The target is a CoA-binding protein from Bacteroidota, and the sequence shown may be one domain of it.

Target sequence: MNKMTNKVTLVVGASINEIRYSNMAVKLLTNYGHSVYAYAVKIGKIDNIEIMTQWPANGSIDTVTMYVGVQRQFDLYDKIIELKPRRIIFNPGTENTELANILISENIEVVINCSLVMLRGGIY

Starting nanobody, the first template: QVQLQESGGGLVQAGGSLRLSCAASGSIPSNALVGWYRQAPGKQREFVAISLGVVSNYAGSVKGRFTISRDNAKNTVYLQMNSLEPEDTAVYYCNVDILLKEYWGQGTQVTVSA

A model of the two together, with the target as the first chain:
């Protein structure tokens, strides 16, 4: 049984393409018992999880896991600050020092890691 | 289907080192999760190390002593185990996860004597 404490997670940059890490993350988070919101610029569906183009309500998200690059992150700065997650995880290729420093100053934990590795390793 | 074969186990004195190898029968995609787990007699299998690309995570009990790596040209995953302790005695299993389908080896015994 791999169920953990539910860390309600927003996957930013979710994809229906099964070879993408963000697709695997939605599936693995669900398997480990986490509630998943999937967000992208294009609607879609991963198993039973809808990919939404609308940002979730402030205060509803424990963890943001970032799967879009720095250039696409610029439009998300204020949204993430207002969302007030406990933490953000920057997956490989999404690292953004500017955003990380802003979020640290807003008392949001910044994690430079890989959500899939964290899930499999039991440290999510 | 991928078949995994571990090697490199054996008997070693406390403080010693071993390097485990896990040879895959086919190509391991760059987006595969690769890992090592272990099981001591009478205990449940426990996580040791996992890697995806350049990111690695380790069980707290082995962090700083064990290093996971892979050689894509040889389709091989490694576990370098340094400063071995008797508590590291277990059967070590290689794990490869390709598109969330897990493949496991048959295991290799590591025994650390006091």
């Amino acid at each position: 049984m791999n169920k953990m404490t539910n860390k309600v997670t927003l996957v930013v940059g979710a994809s229906i393409n099964e070879i993408r890490y963000s697709n695997m993350a939605v599936k693995l988070l669900t398997n480990y018992g986490h509630s998943v919101y999937a967000y992208a610029v294009k609607i879609g569906k991963i198993d039973n999880i809808e990919i939404m183009t609308q940002w979730p309500a402030n205060g509803s998200i424990d963890t943001v896991t970032m799967y879009v690059g720095v250039q696409r992150q610029f439009d998300l700065y204020d949204k993430i600050i207002e969302l007030k997650p406990r933490r953000i995880i920057f997956n490989p290729g999404t690292e953004n020092t500017e955003l990380a420093n802003i979020l640290i100053s807003e008392n949001i934990e910044v994690v430079i890691n890989c959500s899939l590795v964290m899930l499999r390793g039991g440290i999510y | 289907q991928v078949q995994l074969q571990e090697s490199g186990g054996g008997l070693v004195q406390a403080g010693g080192s071993l390097r485990l190898s896990c040879a895959a029968s086919g190509s391991i995609p760059s987006n595969a999760l690769v890992g090592w787990y272990r099981q001591a007699p009478g205990k449940q299998r426990e996580f040791v190390a996992i890697s995806l690309g350049v990111v690695s995570n380790y069980a707290g009990s082995v962090k700083g002593r064990f290093t996971i790596s892979r050689d894509n040209a040889k389709n091989t995953v490694y576990l370098q185990m340094n400063s071995l302790e008797p508590e590291d005695t277990a059967v070590y299993y290689c794990n490869v996860d390709i598109l969330l389908k897990e493949y496991w080896g048959q295991g290799t015994q590591v025994t650390v004597s006091a």

All structures and outcomes described here are computational predictions; none comes from a binding experiment.

## Trial 1: L52I, S56M and E102D

Residues are numbered sequentially along each chain, not by an antibody scheme. The first candidate carries three substitutions: L52I and S56M in CDR2, and E102D in CDR3. It is predicted to bind much worse than the template, which therefore stays unchanged.

In the template, the binder's Leu52 packs against the target's Tyr21 and Leu116. Ile52 keeps Tyr21 but loses Leu116. Ser56 makes only marginal contact with the target's Val117, and Met56 finds no lasting partner at all. At position 102, Glu touches the target's Arg120 only lightly, whereas Asp102 forms a salt bridge with it, and the binder's Asp97 now packs on the same arginine. The lost Leu116 contact may contribute to the decline, but with three changes made together no single one can be blamed. The trial does show that an added salt bridge is not enough to rescue a candidate.

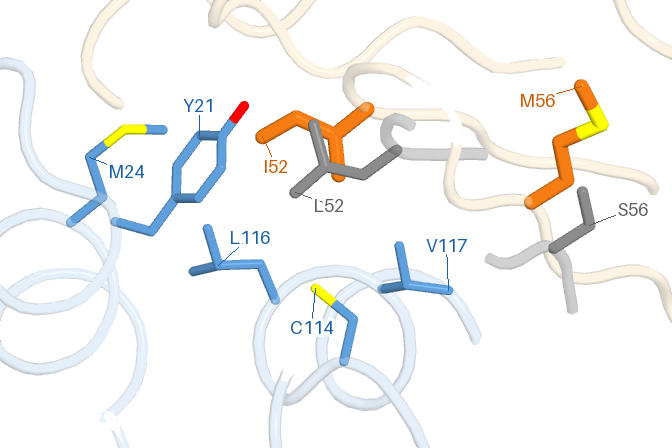
The L52I and S56M substitutions, with the old side chains in gray, the new ones in orange and target residues including Tyr21, Leu116 and Val117 in blue. In every panel, a dashed line is a polar contact in that particular model; some don't hold up in repeat predictions, and the text doesn't count them.

## Trial 2: S56H, N57V and E102Q

The next candidate, built on the starting design, combines S56H and N57V in CDR2 with E102Q in CDR3. It is predicted to bind better, and all three substitutions pass into the new template.

The binder's Asn57 originally hydrogen-bonds to the target's Asn113 and packs on its Val117. Val57 gives up the hydrogen bond and keeps the packing. His56, like the serine before it, has no stable contact with the target. Gln102 packs on the target's Arg120, which Glu102 only grazed. Elsewhere, the backbone of the binder's Leu100 gains a hydrogen bond to Arg120, while Val55 loses its contact with Val117. One plausible reading is that a nonpolar side chain suits the surface around Val117 better than a polar one, but the three substitutions arrive together, so the credit cannot be divided among them.

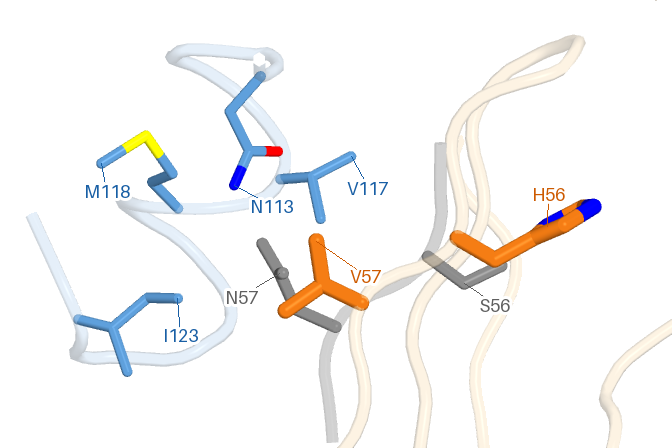
The N57V and S56H substitutions beside the target's Asn113, Val117 and Ile123.

## Trial 3: N31L

This candidate changes a single CDR1 residue, N31L. It is predicted to bind about as well as the template, so Asn31 is kept.

In the current template, the binder's Asn31 packs on the target's Tyr21, and Leu31 does the same. The binder's Leu99 also picks up a contact with the target's Met24. Exchanging a polar side chain for a nonpolar one of similar size leaves the main contact intact, which probably explains why the prediction hardly moves.

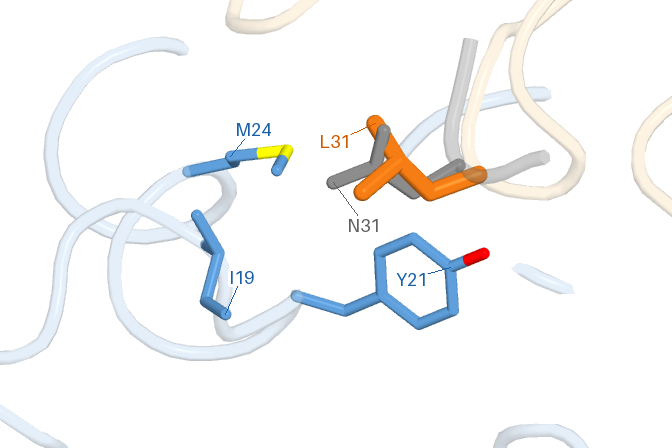
The N31L substitution near the target's Ile19, Tyr21 and Met24.

## Trial 4: V55I

Here the substitution is V55I, in CDR2. The candidate is predicted to bind on a par with the template, and Val55 stays.

The binder's Val55 packs on the target's Pro92 and Cys114. Ile55 holds both and adds Asn113. The two side chains are both nonpolar and differ by only one carbon, so a small effect is unsurprising; the additional contact seems to bring no clear predicted benefit.

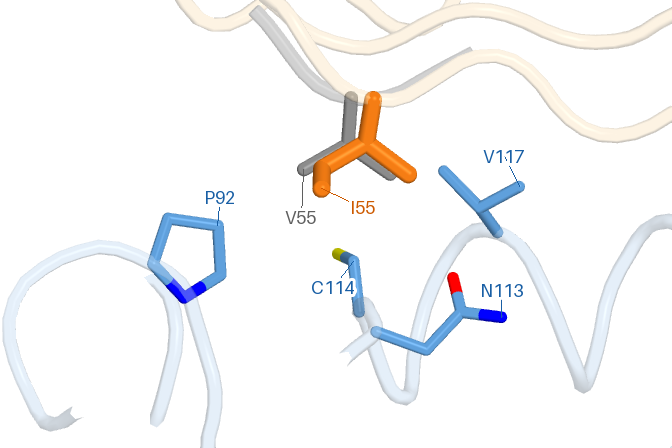
The V55I substitution beside the target's Pro92, Asn113 and Cys114.

## Trial 5: N31E, V55G and L100Q

Three loops change at once in this candidate: N31E in CDR1, V55G in CDR2 and L100Q in CDR3. It is predicted to bind much worse, and the template is retained.

Before the change, the binder's Asn31 packs on the target's Tyr21, Val55 on Pro92 and Cys114, and Leu100 on Met24, Lys27 and Leu28, with the Leu100 backbone also hydrogen-bonded to Arg120. For the candidate, the model does not settle on a reliable placement, so no new contacts can be read. The substitutions remove two nonpolar side chains and introduce a negative charge, which may together weaken a largely greasy contact surface. How much each contributes remains unknown.

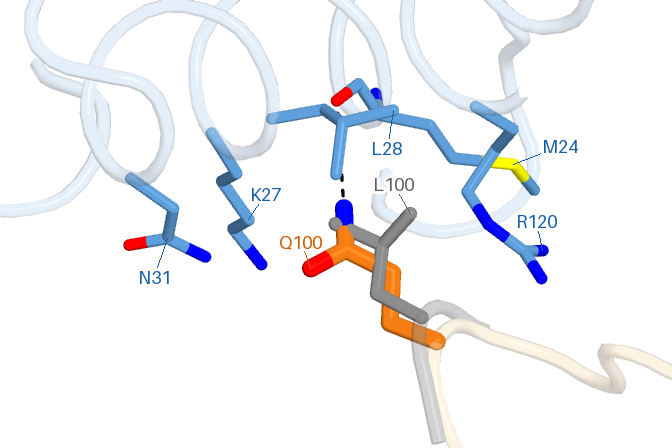
The L100Q substitution near the target's Met24, Lys27, Leu28 and Arg120.

## Trial 6: L52D

This candidate returns to CDR2 with one substitution, L52D. It is predicted to bind better than the template, and Asp52 is carried forward.

The binder's Leu52 packs on the target's Tyr21 and Leu116. Asp52 keeps Tyr21, leaves Leu116, and gains Cys114 and Val117. Around it, the backbone of the binder's Asn31 forms a hydrogen bond to Tyr21, Val54 reaches Pro92, and Val55 packs on Asn113. There are losses too: the binder's Leu33 no longer packs on Arg120, and Tyr37 gives up a hydrogen bond to that residue's backbone. An acidic side chain among mostly nonpolar neighbors is not an obvious gain, and the contacts explain it only in part. The rearranged neighbors may matter as much as Asp52 itself.

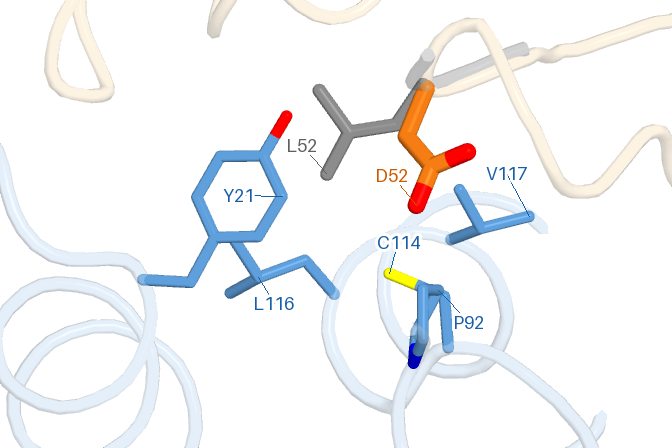
The L52D substitution among the target's Tyr21, Cys114, Leu116 and Val117.

## Trial 7: L99N

The substitution in this candidate is L99N, in CDR3. Predicted binding is about the same as the template's, and Leu99 remains in place.

The binder's Leu99 packs on the target's Ile19 and Met24. Asn99 keeps only Met24, and the neighboring Leu100 loses its backbone hydrogen bond to Arg120. Despite these losses the prediction is essentially level, which suggests that the nonpolar character of position 99 is not critical on its own.

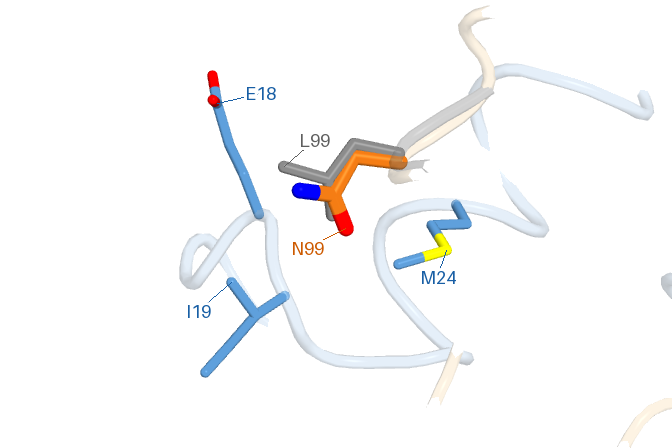
The L99N substitution near the target's Glu18, Ile19 and Met24.

## Trial 8: S30T

This candidate makes a conservative CDR1 substitution, S30T. It is predicted to bind no differently from the template, which is unchanged.

The binder's Ser30 lies at the margin of the interface, only just within reach of the target's Tyr21, and Thr30 is in the same situation. Both side chains are small and carry a hydroxyl group, so a change this mild at so remote a position would be expected to count for little.

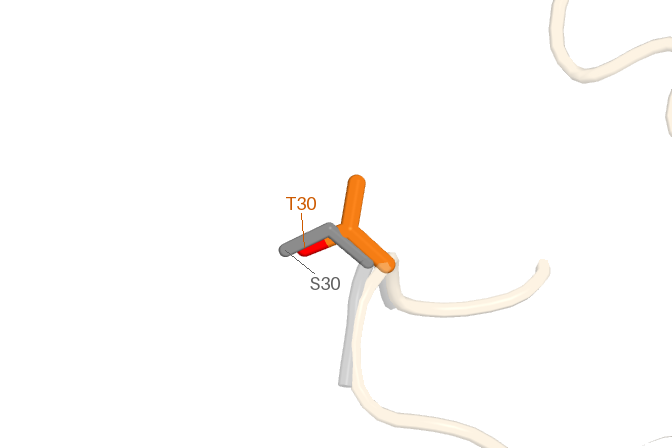
The S30T substitution, with no target residue close enough to be drawn.

## Trial 9: L100P

A single CDR3 substitution, L100P, defines this candidate. It is predicted to bind much worse, so Leu100 is kept.

The binder's Leu100 packs on the target's Met24, Lys27 and Leu28, and its backbone hydrogen-bonds to Arg120. Pro100 retains the backbone bond but loses all three packing contacts. Other residues shift: the binder's Asn31 now packs on Met24, and Leu99 on Leu28 and Leu116, while Asn31 loses its backbone hydrogen bond to Tyr21 and Leu99 its contact with Ile19. The likeliest reason for the drop is the missing leucine side chain, whose nonpolar packing the new contacts do not seem to replace.

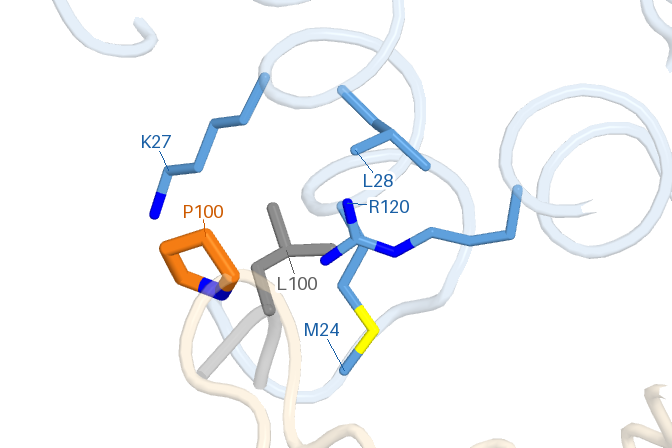
The L100P substitution near the target's Met24, Lys27, Leu28 and Arg120.

## Trial 10: L33Y

In this candidate the CDR1 substitution is L33Y. It is predicted to bind much worse than the template, and Leu33 stays.

The binder's Leu33 packs on the target's Leu116. With Tyr33, the model offers no dependable arrangement of the two proteins, so the new contacts are unknown. Tyrosine is larger and more polar than leucine, and it may simply not fit in the space that Leu33 occupies.

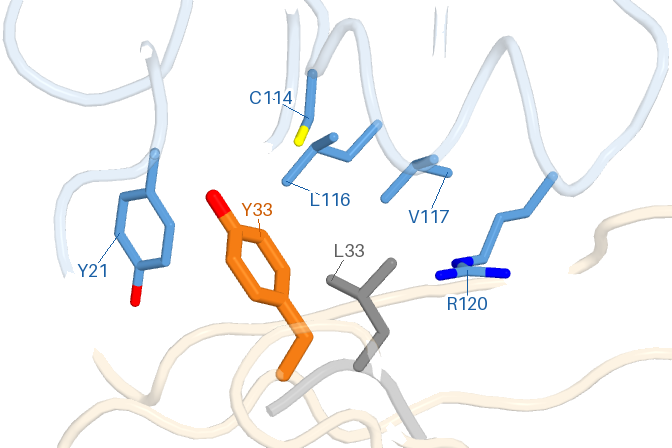
The L33Y substitution beside the target's Leu116, Val117 and Arg120.

## Trial 11: A32S, L99A and L100P

This candidate joins A32S in CDR1 to L99A and L100P in CDR3. Its predicted binding is much worse, and none of the three is adopted.

In the template, the binder's Ala32 makes only slight contact with the target's Tyr21, Leu99 packs on Ile19 and Met24, and Leu100 packs on Met24, Lys27 and Leu28 while its backbone bonds to Arg120. The candidate's own interface cannot be predicted with confidence. L100P alone already gave a similarly large decline, so it may account for much of this one; what A32S and L99A add cannot be separated.

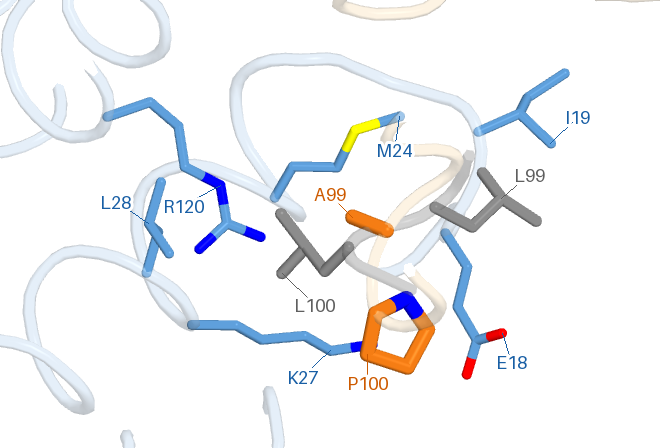
The L100P and L99A substitutions, with the variant laid onto the earlier design's pose near the target's Ile19, Met24, Lys27 and Leu28.

## Trial 12: L100W

Position 100 changes again, this time through L100W. The candidate is predicted to bind much worse, and the template keeps its leucine.

The binder's Leu100 sits against the target's Met24, Lys27 and Leu28. Trp100 instead packs on Tyr21, Pro92, Cys114 and Val117, with its backbone hydrogen-bonded to Tyr21, because the whole binder is modelled in a different pose. Tryptophan is nonpolar enough for this surface, but its bulk probably does not fit where leucine does. Having many contacts in the new pose does not translate into stronger predicted binding.

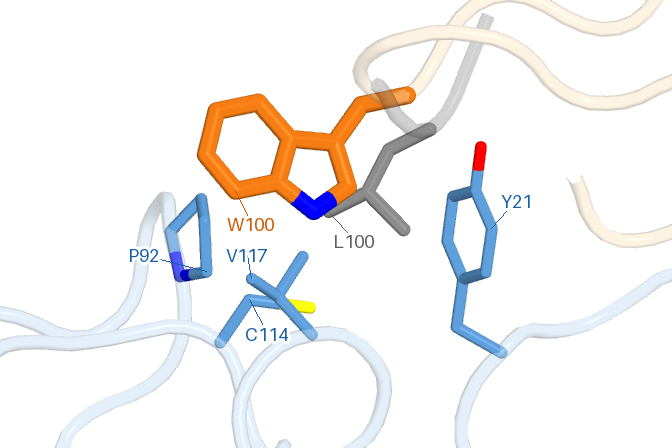
The L100W substitution, with the old binder laid onto the new pose near the target's Tyr21, Pro92, Cys114 and Val117.

## Trial 13: D97E

This candidate carries D97E, in CDR3. It is predicted to bind about equally well, and Asp97 is retained.

The binder's Asp97 forms a salt bridge with the target's Arg120, and Glu97 forms one too. The backbone hydrogen bond from Leu100 to Arg120 disappears, with no clear predicted cost. Both acids carry the same negative charge opposite a positive arginine, which is probably why the extra length of glutamate matters little.

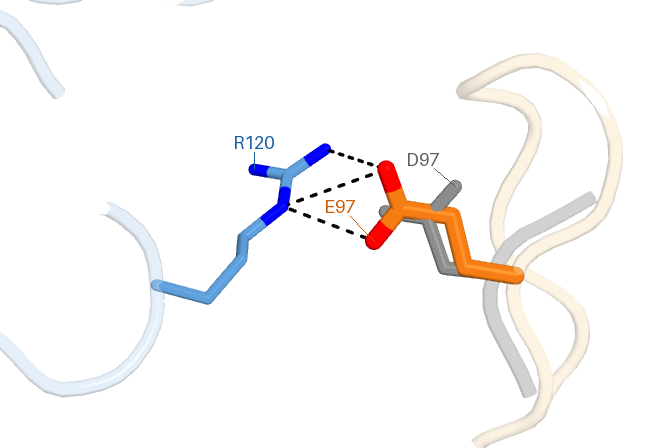
The D97E substitution facing the target's Arg120.

## Trial 14: L100T

The substitution here is L100T, in CDR3. The candidate is predicted to bind worse than the template, though the drop is smaller than with proline or tryptophan at this position. Leu100 is kept.

Thr100 still packs on the target's Met24 and Leu28, and its backbone still bonds to Arg120, but the contact with Lys27 is gone. The binder's Asn31 gains a contact with Met24. Threonine is smaller and more polar than leucine, so it likely fills this nonpolar site less well even where the same target residues remain in reach.

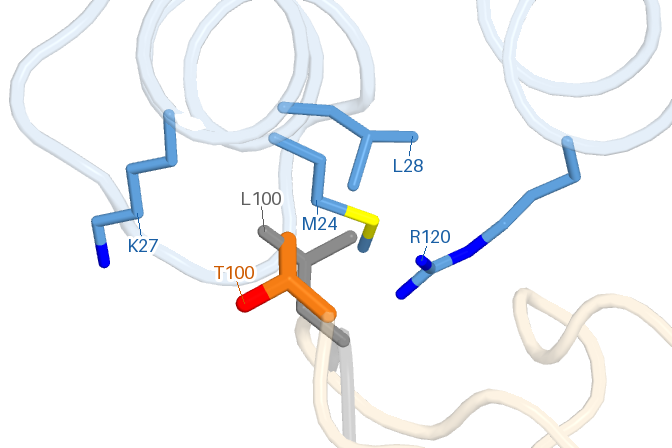
The L100T substitution near the target's Met24, Lys27, Leu28 and Arg120.

## Trial 15: V55I

V55I is tried again in CDR2, now in a template that contains Asp52. Predicted binding is again about the same, and Val55 remains.

In this setting the binder's Val55 packs on the target's Asn113 and Cys114, and Ile55 adds Pro92. As before, one more nonpolar contact has no clear effect, so the position appears to tolerate either side chain.

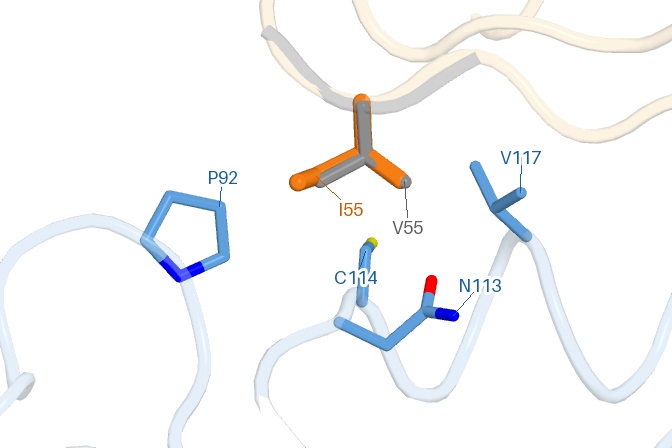
The V55I substitution in the later template, beside the target's Pro92, Asn113 and Cys114.

## Trial 16: V57L

This candidate makes one CDR2 substitution, V57L. It is predicted to bind better than the template, and Leu57 is adopted.

The binder's Val57 packs on the target's Val117 and Ile123, and Leu57 packs on the same two residues. The list of partners does not change, so it cannot by itself explain the gain. A reasonable inference is that the larger nonpolar side chain covers more of this greasy patch.

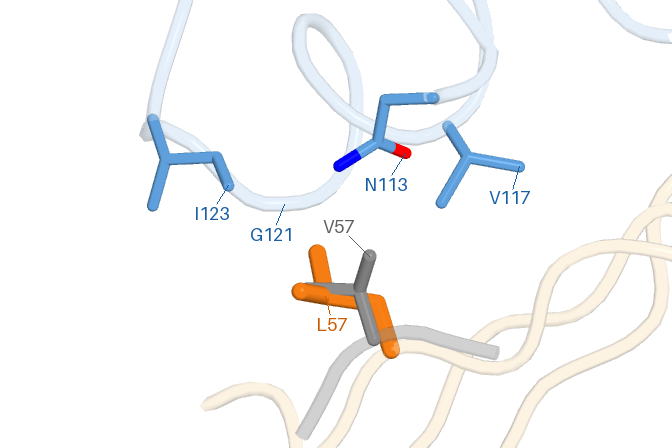
The V57L substitution beside the target's Val117 and Ile123.

## The final design

The last candidate adopted is the best overall. It differs from the starting nanobody by L52D, S56H, N57L and E102Q, and it is predicted to bind much better.

Final sequence: QVQLQESGGGLVQAGGSLRLSCAASGSIPSNALVGWYRQAPGKQREFVAISDGVVHLYAGSVKGRFTISRDNAKNTVYLQMNSLEPEDTAVYYCNVDILLKQYWGQGTQVTVSA

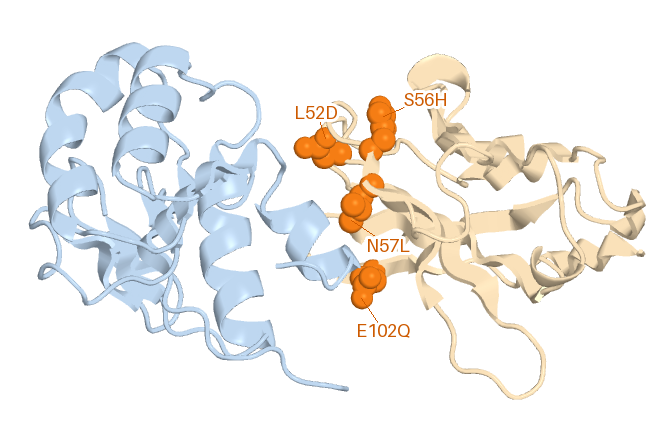
The whole final complex, with the target in pale blue, the binder in pale orange and the side chains that differ from the start as orange spheres.

## What this target wants from a binder

The predictions favor a leucine at binder position 100, set against the target's Met24, Lys27 and Leu28. Proline, tryptophan and threonine each lower predicted binding when tried alone, and glutamine appears only in a poor combination. Position 33 also favors leucine, against Leu116; tyrosine is the one alternative tested, and it fares much worse.

Position 57 favors a nonpolar side chain facing Val117 and Ile123. Leucine is predicted to improve on valine there, while the earlier step from asparagine to valine came with other changes. At position 52, aspartate is favored over leucine, for reasons the contacts only partly reveal.

An acid at position 97 pairs with Arg120, and aspartate and glutamate serve equally well. Glutamine at 102 packs on the same arginine, but its own benefit was never isolated, nor was that of His56.

Other positions are more forgiving. Position 55 accepts valine or isoleucine, position 31 asparagine or leucine, position 99 leucine or asparagine, and position 30 serine or threonine. The main things to avoid are disturbing Leu100 or Leu33, and judging a candidate by its number of contacts alone.